A shallow patch of helices, rich in small and medium hydrophobic side chains and edged by polar groups and loops, poses a chemical problem: a binder must cover the nonpolar surface without leaving buried polar atoms unpaired. Here that patch belongs to a winged helix DNA-binding domain-containing protein from Actinomycetes. Every structure and binding outcome below is computed, not measured.

Target sequence: MTGHEGRGRLDEIIHPVTRLSICGVLAAGPRWVEFSVVRDTVGVSDSVLSKQSRILEDAGYLAVRKGAIGRRPRTWFRLTDEGRTAFTEHLAWLQNAARLTAGQAPADDGDPEN

Starting binder, a 75-residue minibinder with two helices: MSEEEEKKLLEMLEEIVKKLAALLFVGEKFEETIEERGADFDEEIREKLPAVVSFIKKQYEEIQEKVKELKERLA

The predicted pose of the binder on its target:
């Protein structure tokens, strides 16, 4: 909402690799992805996924659905609308930071305007 | 740009490359999972995932090239 509009926004909750990867899996697909699919795709343990997904949930970025098939407990994840927006802006920030800086460094050898 | 500023930029770009590499890895892994479990995923995932992975791959390659160029100038 500030002068950062339109250039993406660094999100410290999403920036760590594991949480970034969780968001990436969930953003690529539809609304709900089962725990084991996220776990196996990101390549982490049950406990790591549980902990990292809880951090995302507490931030309002991730929704959790619990259920059962027979006696098997099942957990499903999806990005909330807020989470999807935050992730998309975080990706834009990553891309913009790289482009702006690389475009300036070699050609702007000591340019005083910035 | 000062040499110190260029080194800080390189560190930031290298972190960005690592993050995009992680995303690319999980995207490609997800494609493999969908191929193996195809009946368990809806058609929208199966249709859109390759485009998402291709987008991430393009971003990764563009930034990686800029990192390489900056490293060469700083060497």
């Amino acid at each position: 909402m500030t002068g950062h509009e339109g250039r993406g926004r660094l999100d410290e909750i999403i920036h760590p690799v594991t949480r970034l990867s969780i968001c990436g899996v969930l953003a690529a697909g539809p609304r709900w992805v089962e725990f084991s699919v996220v776990r196996d795709t990101v390549g982490v343990s049950d406990s790591v996924l549980s902990k990292q997904s809880r951090i995302l949930e507490d931030a309002g970025y991730l929704a959790v659905r619990k259920g059962a098939i027979g006696r098997r407990p099942r957990t499903w994840f999806r990005l909330t609308d807020e989470g999807r927006t935050a992730f998309t802006e975080h990706l834009a920030w990553l891309q913009n930071a790289a482009r702006l800086t690389a475009g300036q460094a070699p050609a702007d050898d000591g340019d005083p305007e910035n | 740009m000062s040499e110190e500023e260029e080194k800080k930029l390189l560190e930031m770009l290298e972190e960005i490359v690592k993050k995009l590499a992680a995303l690319l890895f999980v995207g490609e892994k997800f494609e493999e999972t969908i191929e193996e479990r195809g009946a368990d995923f809806d058609e929208e995932i199966r249709e859109k995932l390759p485009a998402v992975v291709s987008f991430i791959k393009k971003q990764y390659e563009e930034i990686q090239e800029k990192v390489k160029e900056l490293k060469e100038r700083l060497a």

Each variant is made from the best design so far, called the reference, and compared with it. Residues belong to the binder unless marked as the target's.

## Variant 1

Problem: What does p.Val26Ala/p.Lys66Arg, one edit in each helix, do?

Solution: It is predicted to impair binding and is dropped. Neither the start nor this variant docks reliably, so contacts cannot explain why.

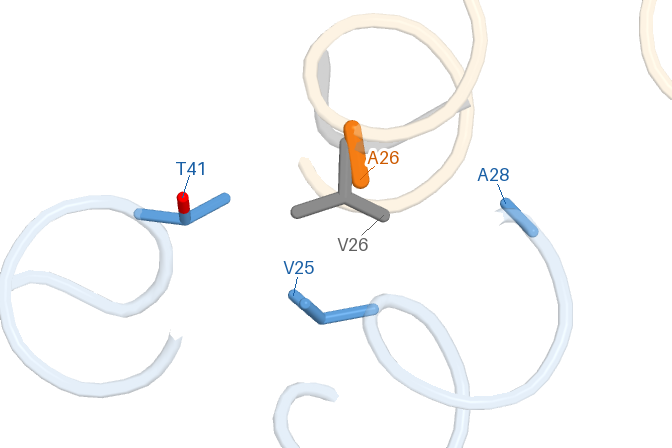
p.Val26Ala near target Val25, Ala28 and Thr41, with the old binder overlaid on the new pose (old side chain gray, new orange, target residues blue). Only one of the repeated predictions is pictured each time, with dashes for its possible hydrogen bonds; some don't hold up in repeat predictions, and the text doesn't count them.

## Variant 2

Problem: How does p.Ile16Glu/p.Leu23Tyr/p.Glu62Asp/p.Leu70Phe, two edits per helix, fare?

Solution: The set is computed to be unfavorable and is discarded. Two aliphatic side chains in helix 1 become more polar, but without a dependable pose no cause can be assigned.

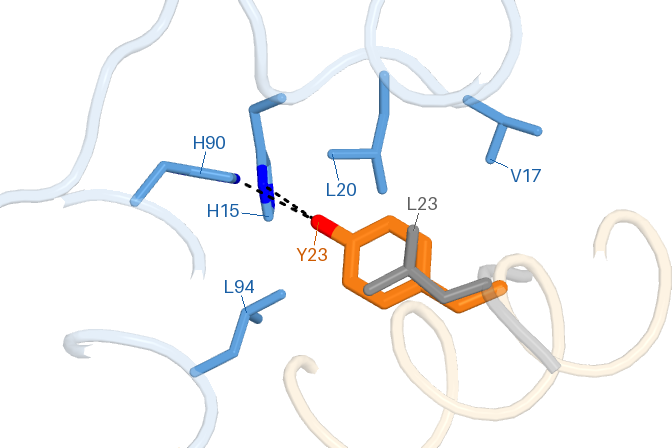
p.Leu23Tyr near target Leu20, His90 and Leu94, with the old binder overlaid on the new pose.

## Variant 3

Problem: What follows when p.Lys19Tyr places an aromatic ring in helix 1?

Solution: The edit is predicted to impair binding, so lysine stays. The binder's placement remains uncertain, leaving the result unexplained.

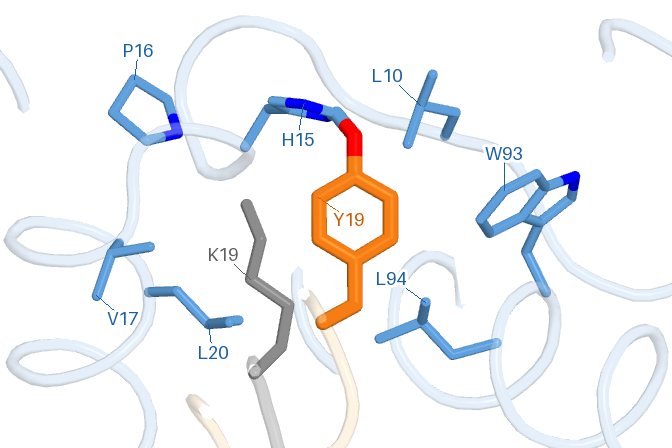
p.Lys19Tyr near target His15, Val17, Trp93 and Leu94.

## Variant 4

Problem: p.Lys19Arg/p.Lys48Arg preserves a positive charge in each helix. What happens?

Solution: Binding is predicted to improve, and this becomes the reference. A defined pose emerges, in which Arg19 hydrogen-bonds to target His15, including its backbone, and lies against target Val17, Leu20 and Leu94. Arginine suits such a mixed site, offering several donors on a long aliphatic stem. Arg48 has no stable contact, making Arg19 the likelier contributor, though neither edit is tested alone.

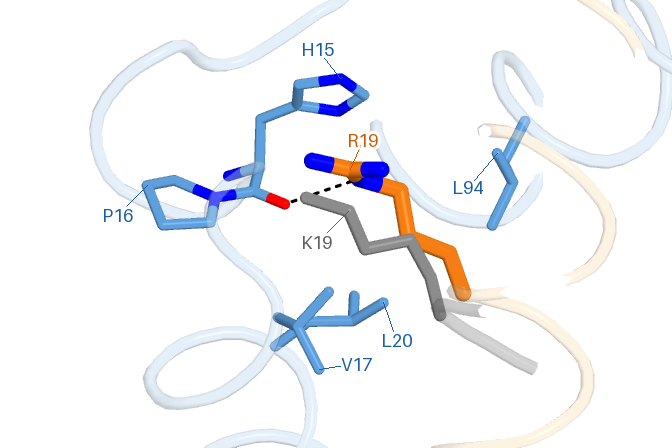
p.Lys19Arg near target His15, Val17, Leu20 and Leu94.

## Variant 5

Problem: What is the effect of p.Val26Ala alone, in helix 1?

Solution: It is computed to be strongly unfavorable and is rejected. Val26 nestles against target Val25, Thr41 and Val42; with alanine, the defined pose disappears. This reference apparently depends on the packing of valine's two methyl groups.

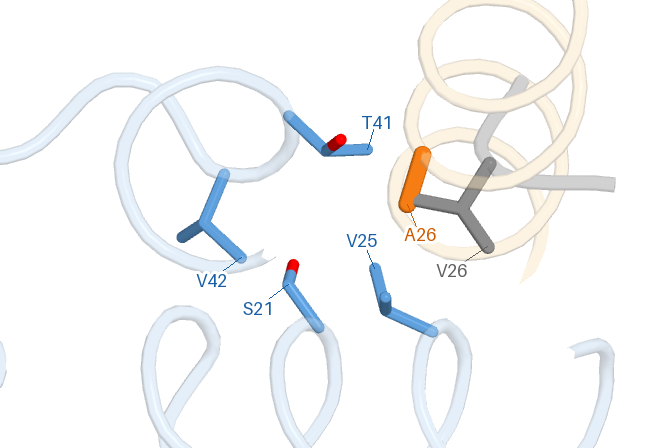
p.Val26Ala near target Val25, Thr41 and Val42.

## Variant 6

Problem: How does p.Glu6Asn/p.Leu9Val/p.Ile45Leu/p.Gln59Tyr, spanning both helices, compare?

Solution: It is predicted to impair binding, and the reference stands. Previously, Leu9 met target Thr101, Ile45 met target Gly29, and Gln59 hydrogen-bonded to target Gln95, while Glu6 only grazed target Pro106. The variant has no reliable placement, and the responsible edit is unknown.

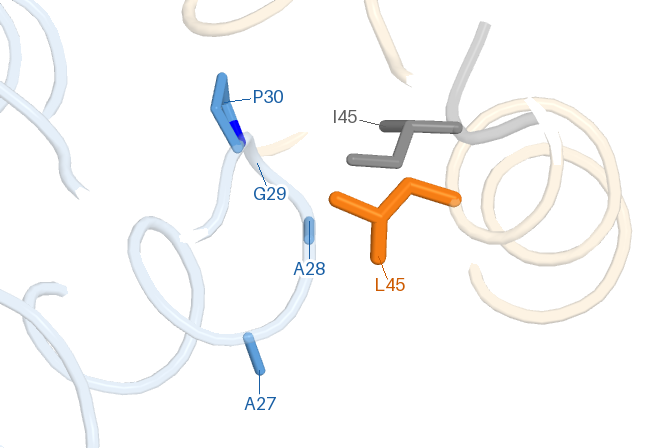
p.Ile45Leu near target Ala28, Gly29 and Pro30.

## Variant 7

Problem: What does p.Ile16Tyr/p.Val26Arg/p.Asp40Leu do in helix 1 and the connecting loop?

Solution: Computed to be strongly unfavorable, it is dropped. Docking becomes uncertain. Ile16 had rested on target Leu94, Ala97 and Ala98, and Asp40 had brushed target Pro30. A bulky ring at 16, or a charge at 26 facing the target's valines, could plausibly disrupt the fit.

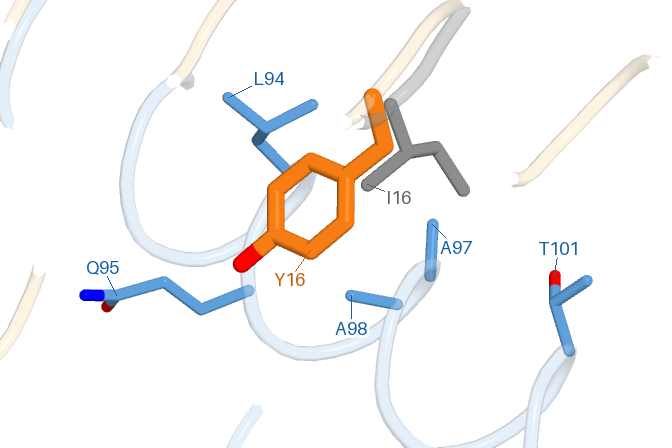
p.Ile16Tyr near target Leu94, Ala97 and Ala98, with the variant overlaid on the earlier pose.

## Variant 8

Problem: What comes of p.Phe30Leu/p.Ile34Tyr/p.Lys66Arg, in the later part of each helix?

Solution: Predicted binding is essentially unchanged, and the edits are not kept. Leu30 retains phenylalanine's contacts with target Val25, Ala28 and Thr41 but loses target Gly29, suggesting that a smaller hydrophobic group suffices. Position 34 still has no steady partner, and Arg66 only skims target Ala102, where lysine had packed.

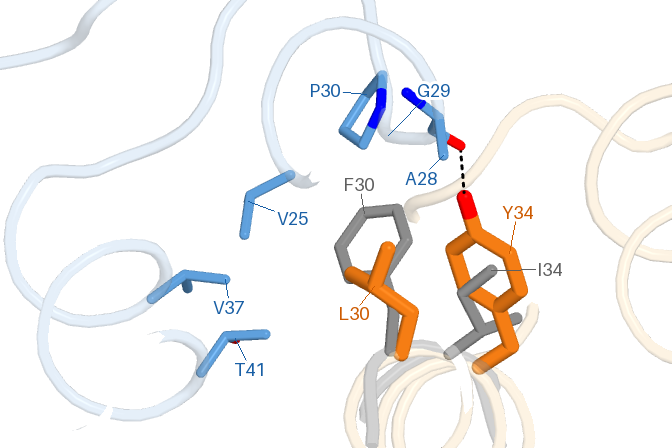
p.Phe30Leu/p.Ile34Tyr near target Val25, Ala28, Pro30 and Thr41.

## Variant 9

Problem: How does p.Lys29Arg/p.Ile45Thr/p.Val52Met, with one edit in helix 1 and two in helix 2, fare?

Solution: The trio is computed to be favorable and is carried forward. Arg29 adds hydrogen bonds to the backbone of target Asp40 and Thr41. Thr45 reaches target Pro30 as well as Gly29, and the longer Met52 touches target Ala28, where valine had no lasting contact. Unedited Arg48 now bonds to the backbone of target Ala28 and Gly29. Any of these gains may contribute.

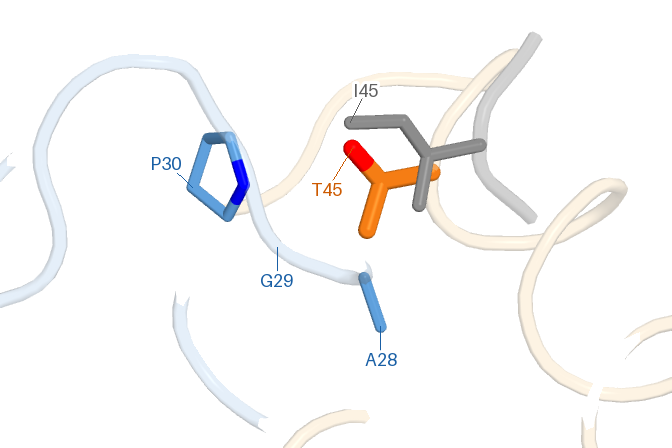
p.Ile45Thr near target Ala28, Gly29 and Pro30.

## Variant 10

Problem: What does p.Arg19Ala/p.Phe25Met do in helix 1?

Solution: It is predicted to impair binding and is discarded. Ala19 keeps only target Leu94, giving up the hydrogen bonds to target His15 and the surrounding packing. Position 25 loses just a glancing contact with target Thr41, so removing arginine is the more probable cause.

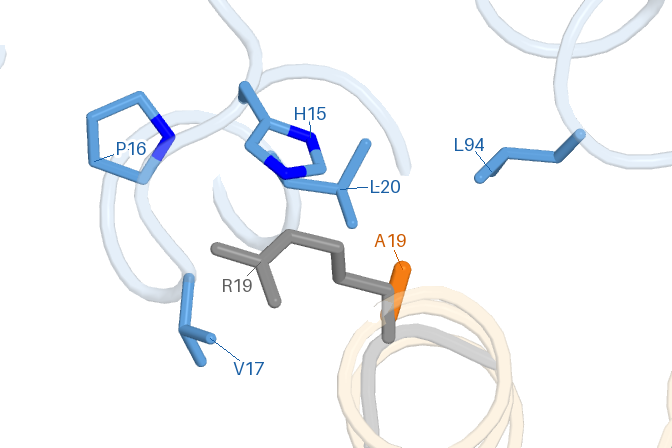
p.Arg19Ala near target His15, Val17, Leu20 and Leu94.

## Variant 11

Problem: p.Leu23Met exchanges hydrophobic side chains in helix 1. What results?

Solution: This edit is predicted to impair binding severely, so leucine stays. Both residues contact target Leu20 and Phe87, but nearby Val26 loses target Val25 and Thr41. Leucine's branched shape may seat the helix in a way that flexible methionine does not.

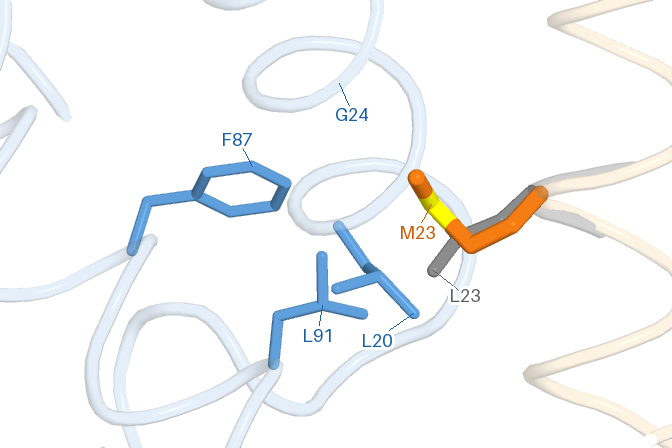
p.Leu23Met near target Leu20, Phe87 and Leu91.

## Variant 12

Problem: What happens when p.Thr33Ile removes a hydroxyl late in helix 1?

Solution: The edit is computed to be favorable and joins the reference. Threonine touched target Val37, whereas isoleucine lies against target Asp40 and Thr41. Arg37 gains a salt bridge to target Asp40 and Phe41 reaches target Val37, although Leu23 loses target Phe87. The larger nonpolar group seems to settle this end of the helix.

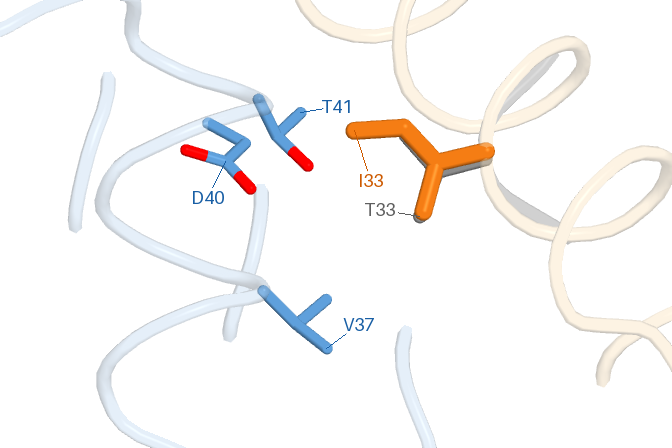
p.Thr33Ile near target Val37, Asp40 and Thr41.

## Variant 13

Problem: How does p.Phe25Trp/p.Arg29Glu/p.Phe41Val/p.Arg48Leu, across both helices and the loop, compare?

Solution: It is computed to be highly unfavorable and is rejected. Leu48 cannot reproduce arginine's hydrogen bonds to the target backbone, and Val41 loses target Val37. Glu29 still touches target Thr41 but may be repelled by target Asp40. Trp25 packs against target Val42, evidently without compensating.

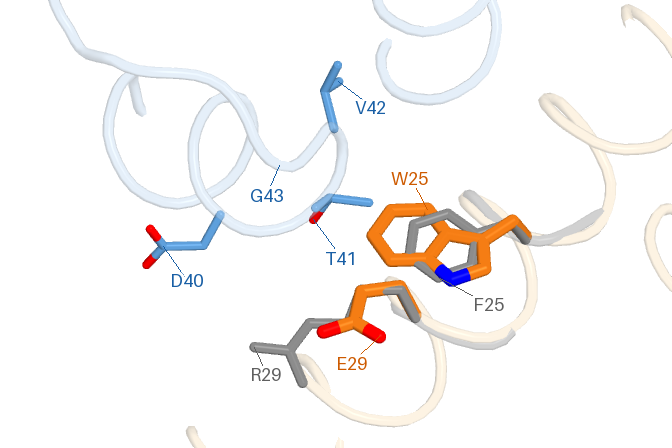
p.Phe25Trp/p.Arg29Glu near target Asp40, Thr41 and Val42.

## Variant 14

Problem: What does p.Leu13Phe/p.Ile16Val/p.Ile34Tyr/p.Lys66Arg, mostly in helix 1, do?

Solution: It is predicted to improve binding, and all four edits are kept. Phe13 covers target Ala98 and Leu100, where leucine hardly reached, and Tyr34 gains target Pro30. Phe30 shifts toward target Pro30 and Val33, and Arg37 hydrogen-bonds to target Ser36. Val16 keeps target Leu94 but loses Ala97, while position 66 trades a salt bridge with target Asp108 for contact with target Thr101. Broader aromatic packing may outweigh the losses.

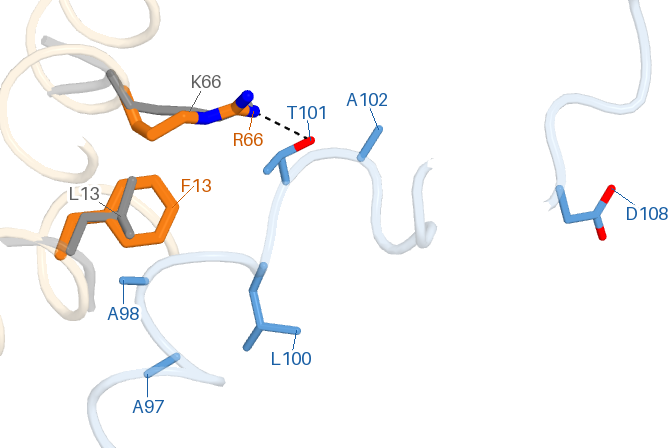
p.Leu13Phe/p.Lys66Arg near target Ala98, Leu100, Thr101 and Asp108.

## Variant 15

Problem: p.Val26Ala/p.Phe30Leu shrinks two side chains a turn apart in helix 1. What follows?

Solution: The pair is computed to be roughly neutral, and the reference stands. Ala26 only grazes the target, and Leu30 retains just target Val25 from phenylalanine's broad footprint. These contacts do not explain the tolerance; perhaps interactions acquired since variant 5 now hold the pose without valine.

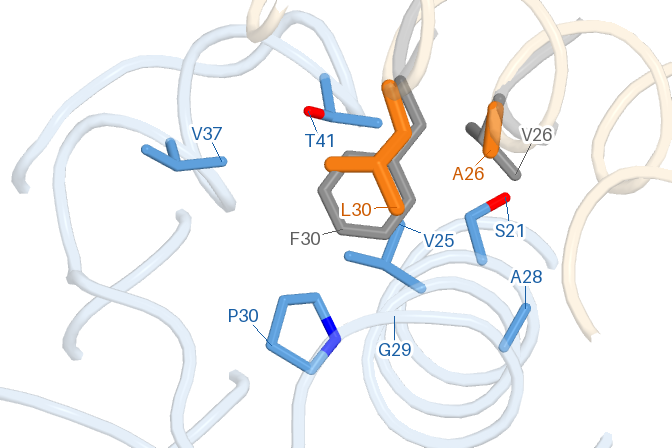
p.Val26Ala/p.Phe30Leu near target Val25, Pro30, Val37 and Thr41.

## Variant 16

Problem: What is the effect of p.Leu20Met/p.Tyr34Asn/p.Met52Leu, involving both helices?

Solution: It is predicted to impair binding greatly and is dropped. Asn34 loses target Pro30, Phe30 slips off target Pro30 and Val33, and Arg48 loses a backbone bond to target Ala27. Leu52 preserves contact with target Ala28, and Met20 gains target Leu94. A looser hold on the target loop is a plausible cause.

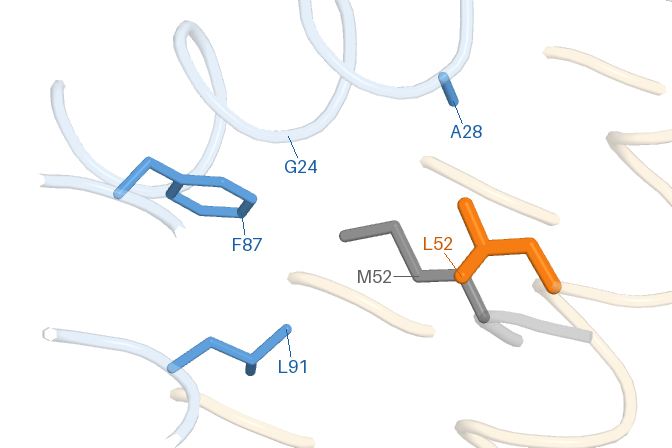
p.Met52Leu near target Ala28, Phe87 and Leu91.

## Variant 17

Problem: How does p.Val26Lys/p.Arg29Val/p.Tyr34Phe/p.Arg48Phe, mainly in helix 1, fare?

Solution: Computed to be strongly unfavorable, it is not kept. No dependable pose remains. Lys26 puts a charge where valine met target Val25 and Val42, and Phe48 lacks donors for the backbone of target Ala27 to Gly29. Either could matter, as could the edits facing target Thr41 and Pro30.

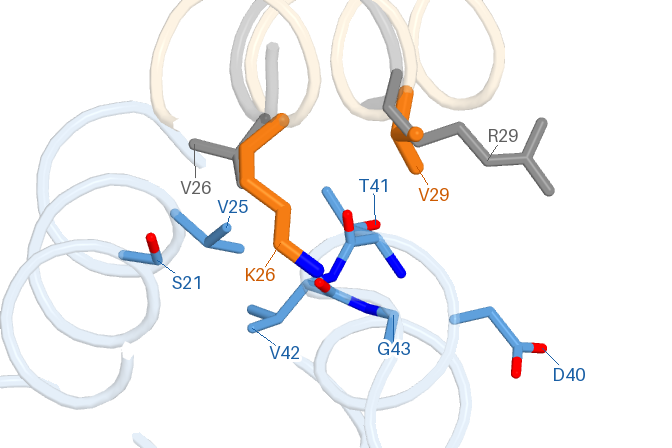
p.Val26Lys/p.Arg29Val near target Val25, Thr41 and Val42, with the variant overlaid on the earlier pose.

## What the target wants

Variant 14 is the best overall, with a confidently modelled interface and predicted binding far better than the start's.

Final sequence: MSEEEEKKLLEMFEEVVKRLAALLFVGERFEEIYEERGADFDEETRERLPAMVSFIKKQYEEIQERVKELKERLA

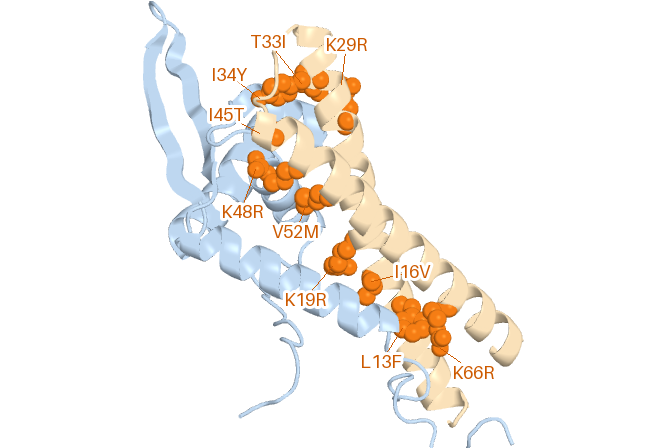
The final complex, with the target pale blue, the binder pale orange and side chains that differ from the start as orange spheres.

The predictions favor a hydrophobic center: leucine at 23 against target Leu20 and Phe87, with valine at 26 and a nonpolar residue at 30 over target Val25. Isoleucine is preferred to threonine at 33, beside Arg37's salt bridge to target Asp40.

At the edges, the favored designs carry arginines at 19 and 48, bonding to the backbone of target His15 and target Ala27 to Gly29. They also place aromatic rings at 13 and 34, against target Leu100 and Pro30 respectively. These preferences come from combined edits and are less certain individually.

The predictions argue against methionine at 23 and, more tentatively, against a positive charge at 26 or removal of either anchoring arginine. Alanine at 26 is risky, being tolerated only alongside Leu30 in an already extensive interface.